# Fitting a minibinder to a helical surface

The surface we set out to cover was mostly helical, with charged side chains scattered among aromatic and aliphatic ones. It belonged to a Vibrio protein annotated as eukaryotic translation initiation factor 3 110 kDa subunit, possibly just one domain of it. Nothing was measured in a lab: every structure and every effect was computed.

The target sequence: MARARLISDEEVLSAISKLRDSETTISESNLLKEIGKGSPYTIKKIIKDLLETERLKFSDYEKLGKTIKILNREYFESHKYQIQAKIEEEVYADAQSAAHSRIREEVQNEFEQREKTIRSEYESKLESMQKDNQIRDLEKDLAFANEKVALLKEIIQSTRT

The starting binder, a three-helix minibinder of 92 residues: SDDDDEDEEEERAAIQWLRRSLRKARRLIKKGPPKDPKAAKRQHQRIAIIIATGLDTALDVIDSKSVSPKTKRIALRIFIKLADAYFELQKR

A script chose the mutations, and each mutant was built on the running best and compared with it. We began with a design that the model could not place on the target with confidence.

## 1. Positions 42 and 76

The first mutant changed the binder's arginine 42 to histidine in helix 2 and leucine 76 to valine in helix 3. Neither old residue had contacts we could trust.

The pair was a predicted loss for binding. Both side chains got shorter, but the placement remained uncertain, so we could not say why that hurt.

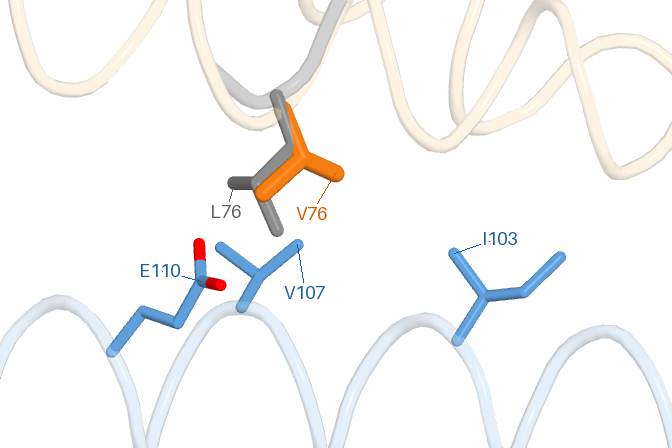
Leucine 76 to valine near target Ile103, Val107 and Glu110, with the old binder laid onto the new pose; the old side chain is gray, the new one orange and the target's residues blue. The close-ups each come from a single predicted structure, whose polar contacts are dashed; a bond that most other predictions lack is treated as absent in the text.

## 2. Positions 69 and 72

Next came proline 69 to arginine and lysine 72 to arginine, both in helix 3 and both without known partners.

Binding dropped, per the model. The mutant added positive charge and gave up a rigid proline, but offered no reliable interface to interpret.

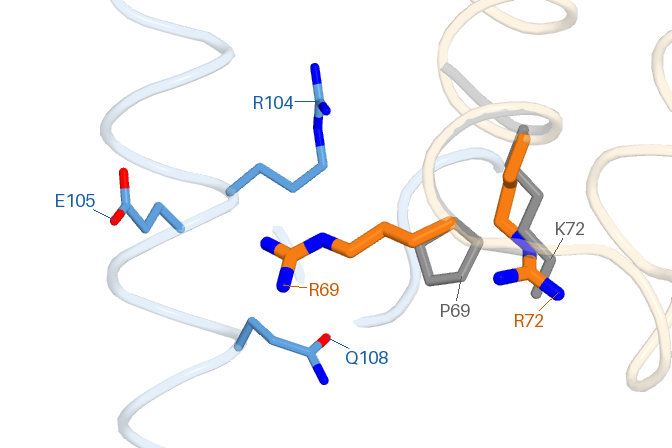
Proline 69 and lysine 72 to arginine near target Arg104, Glu105 and Gln108, with the old binder laid onto the new pose.

## 3. Positions 73 and 80

Staying in helix 3, we tried arginine 73 to lysine and isoleucine 80 to valine, again with no established contacts.

This variant was predicted to reduce affinity. Both swaps preserved the general chemistry, and with the binder still unplaced, the decline went unexplained.

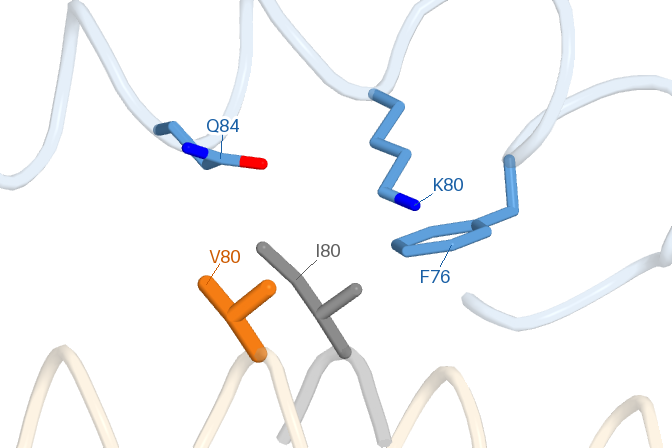
Isoleucine 80 to valine, with target Phe76, Lys80 and Gln84.

## 4. Positions 52 and 84

This mutant paired alanine 52 to glutamine in helix 2 with aspartate 84 to alanine in helix 3. What the originals touched was unknown.

Together they were a computed loss for binding. No convincing complex emerged, and we could blame neither mutation individually.

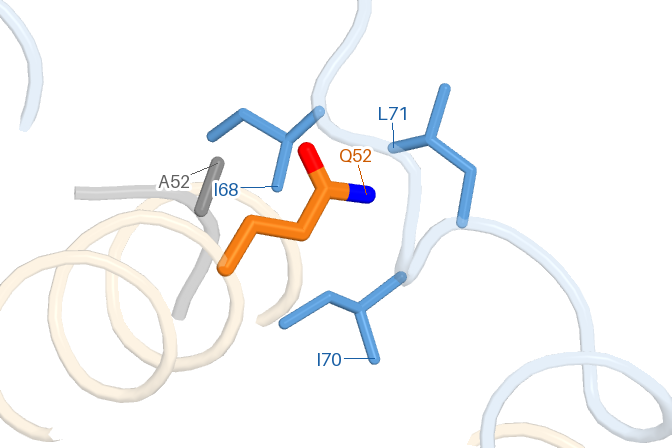
Alanine 52 to glutamine, with target Ile68, Ile70 and Leu71.

## 5. Position 49

Here we had a single mutation in helix 2, isoleucine 49 to methionine, at a residue with no assigned partners yet.

Predicted binding fell. A branched hydrophobic side chain had become a flexible one, but there were no dependable contacts to show whether that mattered.

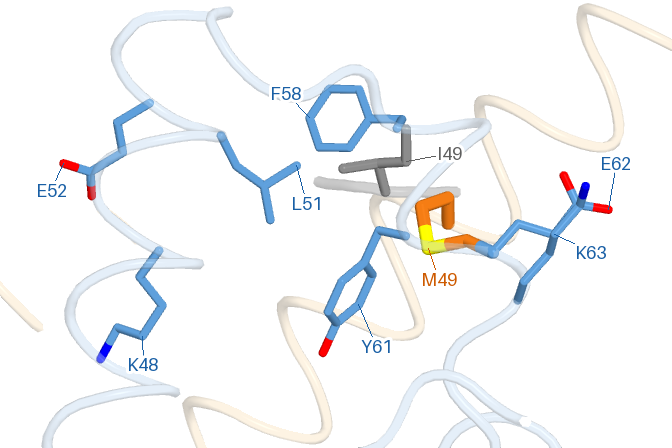
Isoleucine 49 to methionine, with target residues including Lys48, Leu51, Glu52 and Phe58.

## 6. Positions 17 and 79

Then came two aromatic swaps in the still unplaced binder: tryptophan 17 to phenylalanine in helix 1 and phenylalanine 79 to tyrosine in helix 3.

The variant was predicted to enhance affinity and became the running best. We now had a credible pose. Phe17 lay against the target's Lys45 and Lys48, and Tyr79 against the target's Phe76. Aromatic rings can rest on the hydrocarbon stems of lysines as well as on other rings, so either mutation might have helped.

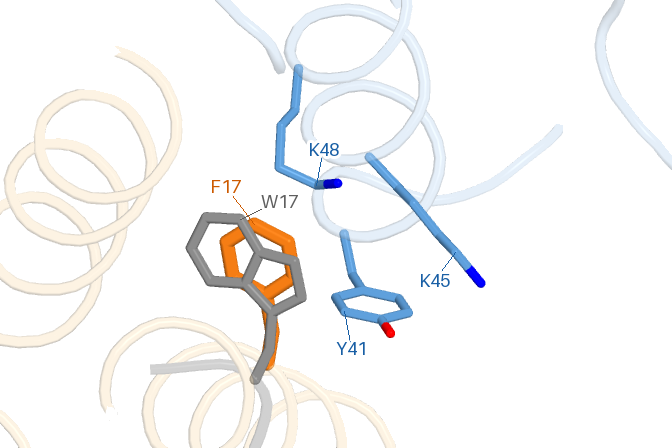
Tryptophan 17 to phenylalanine, with target Tyr41, Lys45 and Lys48.

## 7. Position 55

In helix 2 we changed leucine 55 to valine. The leucine only grazed the target's Thr67 and Leu71.

This was a large predicted gain for binding, and we kept it. Valine nestled against both residues. Elsewhere, the binder's Leu59 met the target's His79, Tyr79 hydrogen-bonded to that same histidine, and Lys72 reached the target's Glu90. The shorter side chain probably let the helices seat more closely, which would explain benefits so far from the mutation.

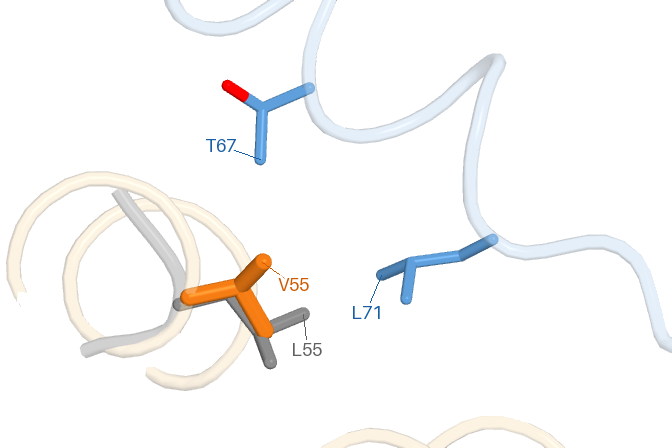
Leucine 55 to valine, with target Thr67 and Leu71.

## 8. Positions 72 and 83

We next tried lysine 72 to arginine and alanine 83 to isoleucine in helix 3. The lysine lay along the target's Ile87 and formed a salt bridge with Glu90, while the alanine sat against the target's Phe76.

Binding dropped steeply, per the model, and the pose became unreliable. Arginine kept the charge but changed its shape, and isoleucine may have crowded Phe76. We could not separate those possibilities.

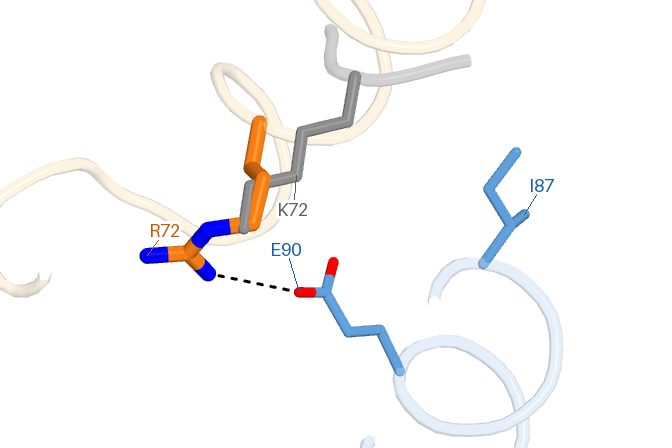
Lysine 72 to arginine, with target Ile87 and Glu90.

## 9. Position 49

This mutant changed isoleucine 49 to serine. In the running best, the isoleucine touched the target's Lys48, Leu51 and Phe58.

The variant was predicted to reduce affinity. Serine retained only Phe58, and the binder's Lys72 lost its packing against Glu90. A small polar side chain probably left this hydrophobic patch poorly covered.

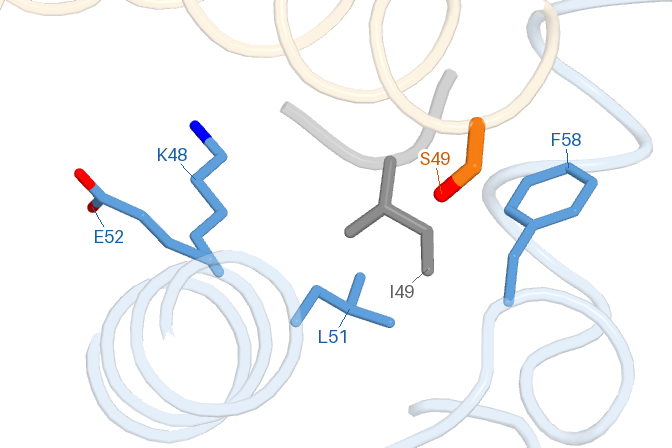
Isoleucine 49 to serine, with target Lys48, Leu51, Glu52 and Phe58.

## 10. Positions 48 and 50

On either side of that residue came alanine 48 to threonine and isoleucine 50 to threonine. The alanine just brushed the target's Ile68, and the isoleucine made only glancing contact with its Lys48 and Glu52.

The pair was a predicted gain for binding and was carried forward. Thr48 settled against Ile68, while Thr50 leaned on Lys48 and hydrogen-bonded to Glu52. Threonine offers both a methyl group and a hydroxyl, which plausibly suited this mixed surface, though we could not divide the credit.

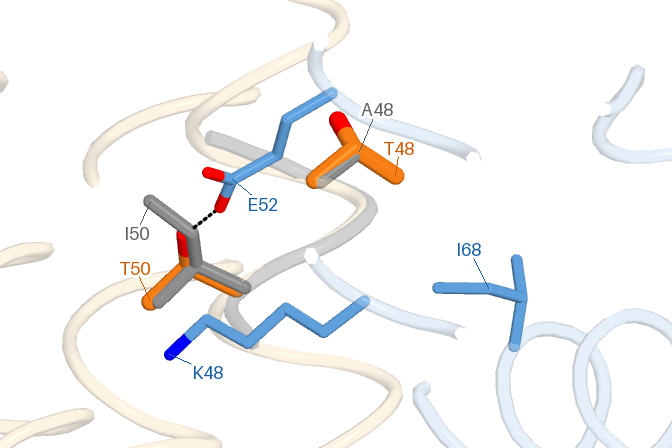
Alanine 48 and isoleucine 50 to threonine, with target Lys48, Glu52 and Ile68.

## 11. Position 73

In helix 3 we tried arginine 73 to glutamine. The arginine formed a salt bridge with the target's Glu88 and rested on Val91.

Binding held steady, per the model, so the running best stayed. Glutamine touched the target's Ile87 instead, and the binder's Thr57 lost a hydrogen bond to the target's Lys44. The salt bridge seemed dispensable, perhaps because the new packing compensated.

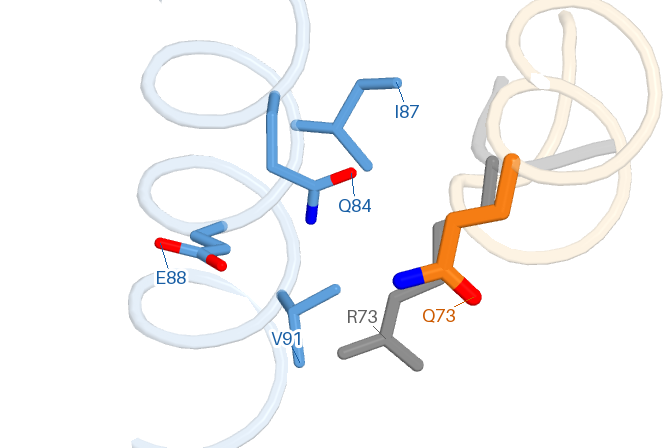
Arginine 73 to glutamine, with target Gln84, Ile87, Glu88 and Val91.

## 12. Positions 9 and 55

This mutant combined glutamate 9 to lysine in helix 1 with valine 55 to histidine. The glutamate had no lasting target contact, and the valine fitted against the target's Thr67 and Leu71.

The variant was predicted to reduce affinity sharply. Lys9 found no steady partner, and His55 kept only Leu71. The binder's Ile62 picked up the target's Ile87, but Leu59 lost its contact with the target's His79, and Tyr79 its hydrogen bond. Histidine, like leucine, may have been too bulky, although the charge reversal could also have contributed.

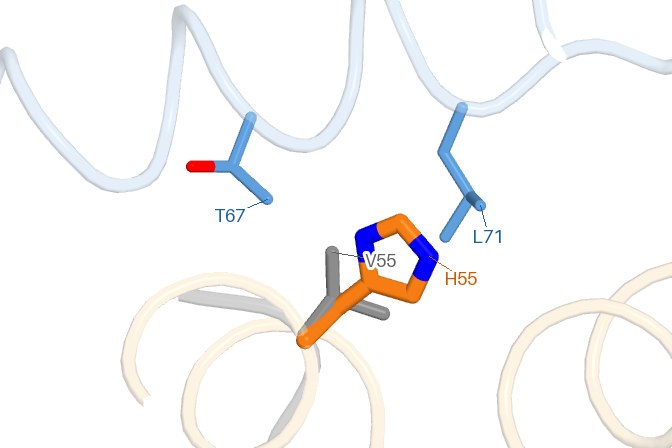
Valine 55 to histidine, with target Thr67 and Leu71.

## 13. Position 17

Next was a reversion, phenylalanine 17 to tryptophan. The phenylalanine lay against the target's Tyr41, Lys45 and Lys48.

The mutation was predicted to be binding-neutral, and we kept phenylalanine. Tryptophan only skimmed the two lysines, so snug contact here seemed optional. That hinted that Tyr79 had mattered more in mutant 6, though the binder had changed since then.

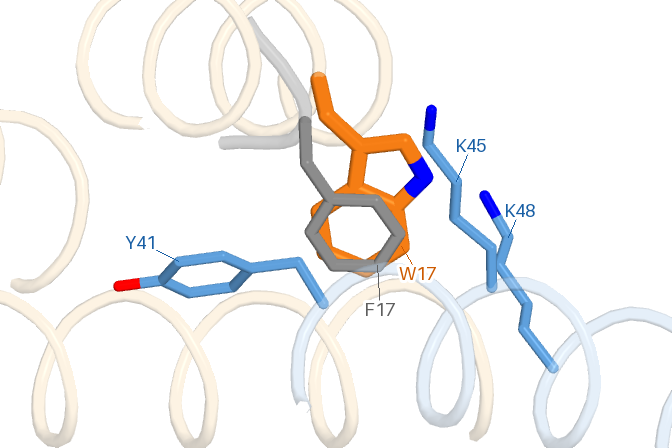
Phenylalanine 17 to tryptophan, with target Tyr41, Lys45 and Lys48.

## 14. Position 49

We then tried isoleucine 49 to tyrosine. By now the isoleucine contacted the target's Leu51, Glu52 and Phe58.

Modelled binding dropped. Tyrosine kept Leu51 and Phe58 but lost Glu52. With methionine and serine also faring worse, the site appeared to favor isoleucine's compact, branched shape over hydrophobicity or size alone.

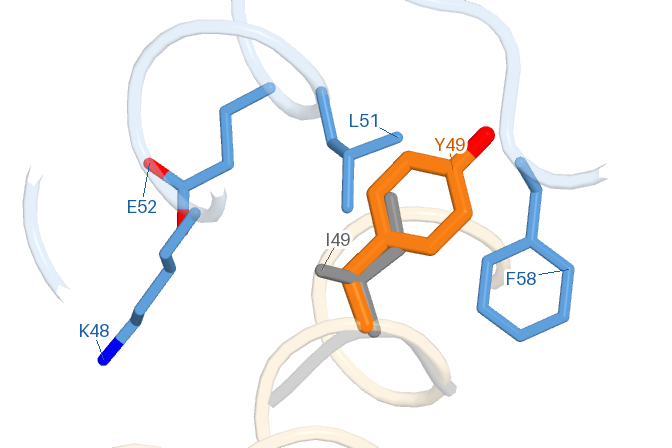
Isoleucine 49 to tyrosine, with target Lys48, Leu51, Glu52 and Phe58.

## 15. Positions 72 and 83

Here we changed lysine 72 to phenylalanine and alanine 83 to serine. As before, the lysine met the target's Ile87 and Glu90, and the alanine its Phe76.

The variant was predicted to reduce affinity greatly, and the model could no longer place it reliably. Phenylalanine could not form the salt bridge, and serine brought a hydroxyl to a hydrophobic contact. At least one of these positions was evidently sensitive, but neither was ever changed alone.

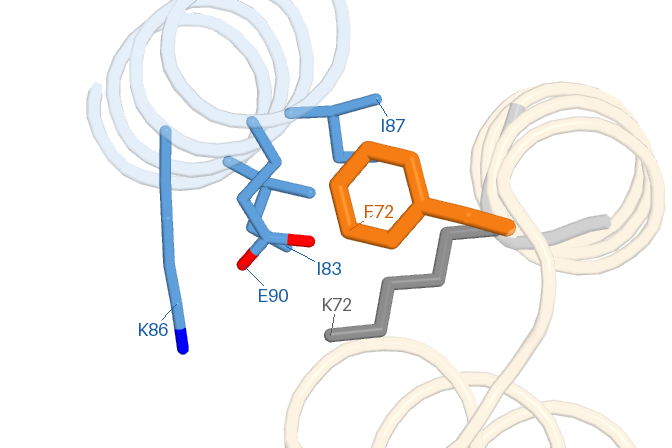
Lysine 72 to phenylalanine near target Ile83, Lys86, Ile87 and Glu90, with the variant laid onto the earlier design's pose.

## 16. Positions 14 and 24

In helix 1 came alanine 14 to leucine and lysine 24 to glutamine. The alanine scarcely reached the target's Tyr41. The lysine formed a salt bridge with the target's Glu52 but sat near its positively charged Lys48.

The pair was a predicted gain for binding and became the running best. Leu14 lay against Tyr41 and Lys44, and Gln24 hydrogen-bonded to Lys48. The binder's Glu10 also reached Pro40 and hydrogen-bonded to the Tyr41 backbone, while Thr57 met Lys44. Fuller packing, relief of charge repulsion, or both probably outweighed the lost salt bridge.

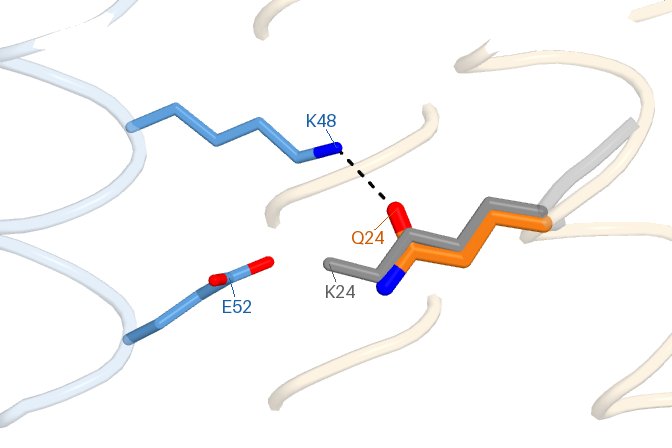
Lysine 24 to glutamine, with target Lys48 and Glu52.

## 17. Position 80

Now we tried isoleucine 80 to valine by itself. The isoleucine rested against the target's Phe76 and Lys80.

Binding held steady, per the model, and isoleucine stayed. Valine kept both contacts, suggesting that the extra carbon added little.

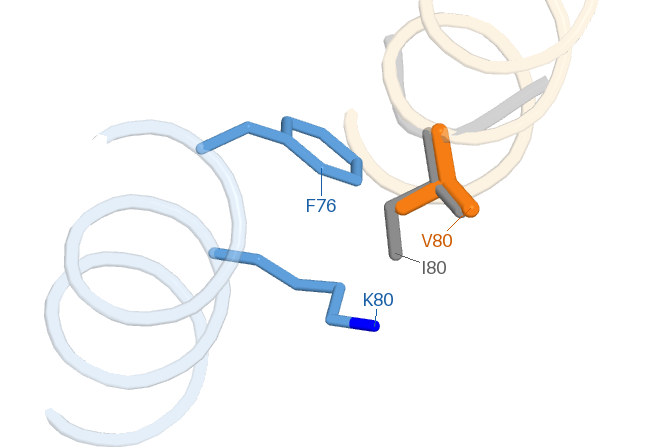
Isoleucine 80 to valine, with target Phe76 and Lys80.

## 18. Positions 7 and 88

This mutant paired aspartate 7 to alanine in helix 1 with glutamate 88 to arginine in helix 3. Neither original held a persistent target contact.

The variant was predicted to be affinity-neutral and was not adopted. Neither new residue engaged the target, which probably explained the small effect. The binder's Tyr86 and Phe87 did lose contact with the target's Ile68 and Leu71, respectively, at no evident cost.

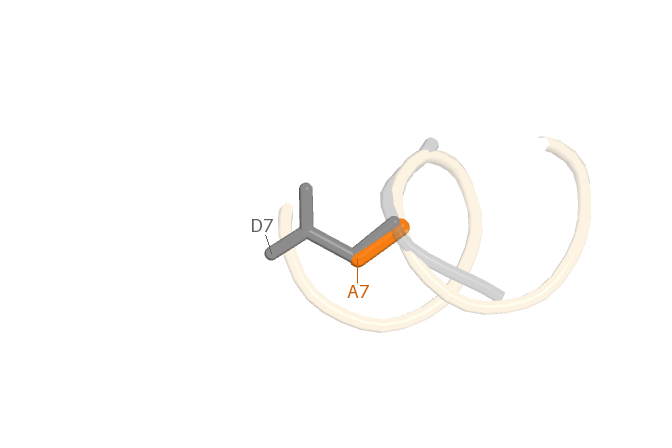
Aspartate 7 to alanine, with no target residue close enough to be drawn.

## What the predictions favored

The overall best was mutant 16, with a confidently modelled interface and far better predicted binding than the start. It carried Leu14, Phe17, Gln24, Thr48, Thr50, Val55 and Tyr79.

Its sequence: SDDDDEDEEEERALIQFLRRSLRQARRLIKKGPPKDPKAAKRQHQRITITIATGVDTALDVIDSKSVSPKTKRIALRIYIKLADAYFELQKR

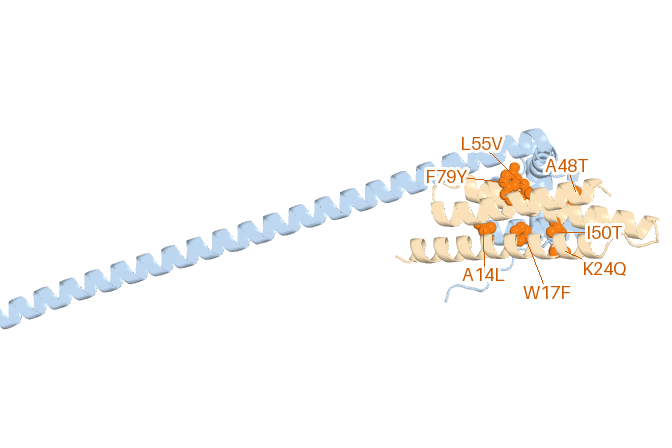
The whole final complex, with the target pale blue, the binder pale orange and the side chains that differ from the start as orange spheres.

The clearest preferences lay in helix 2. The predictions favored a small, branched valine at binder position 55 against the target's Thr67 and Leu71, and isoleucine at 49 over Leu51 and Phe58, flanked by threonines. The binder's Asp56 and Asp60 paired with the target's Lys44 and Lys63, and Asp63 with Lys86, though these were never varied.

In helix 3, the favored design surrounded the target's Phe76 with Tyr79, Ile80, Ala83 and Phe87. Tyr79 also hydrogen-bonded to the target's His79, and Lys72 paired with its Glu90. In helix 1, the predictions favored leucine at 14 against the target's Tyr41 together with a neutral hydrogen-bonding partner at 24 for its Lys48. Binder positions 17, 73 and 80 tolerated the single swaps tried.

The predictions argued against bulk at 55, against replacing Ile49, against changing Lys72 and Ala83 together and, more tentatively, against placing a positive charge beside the target's Lys48.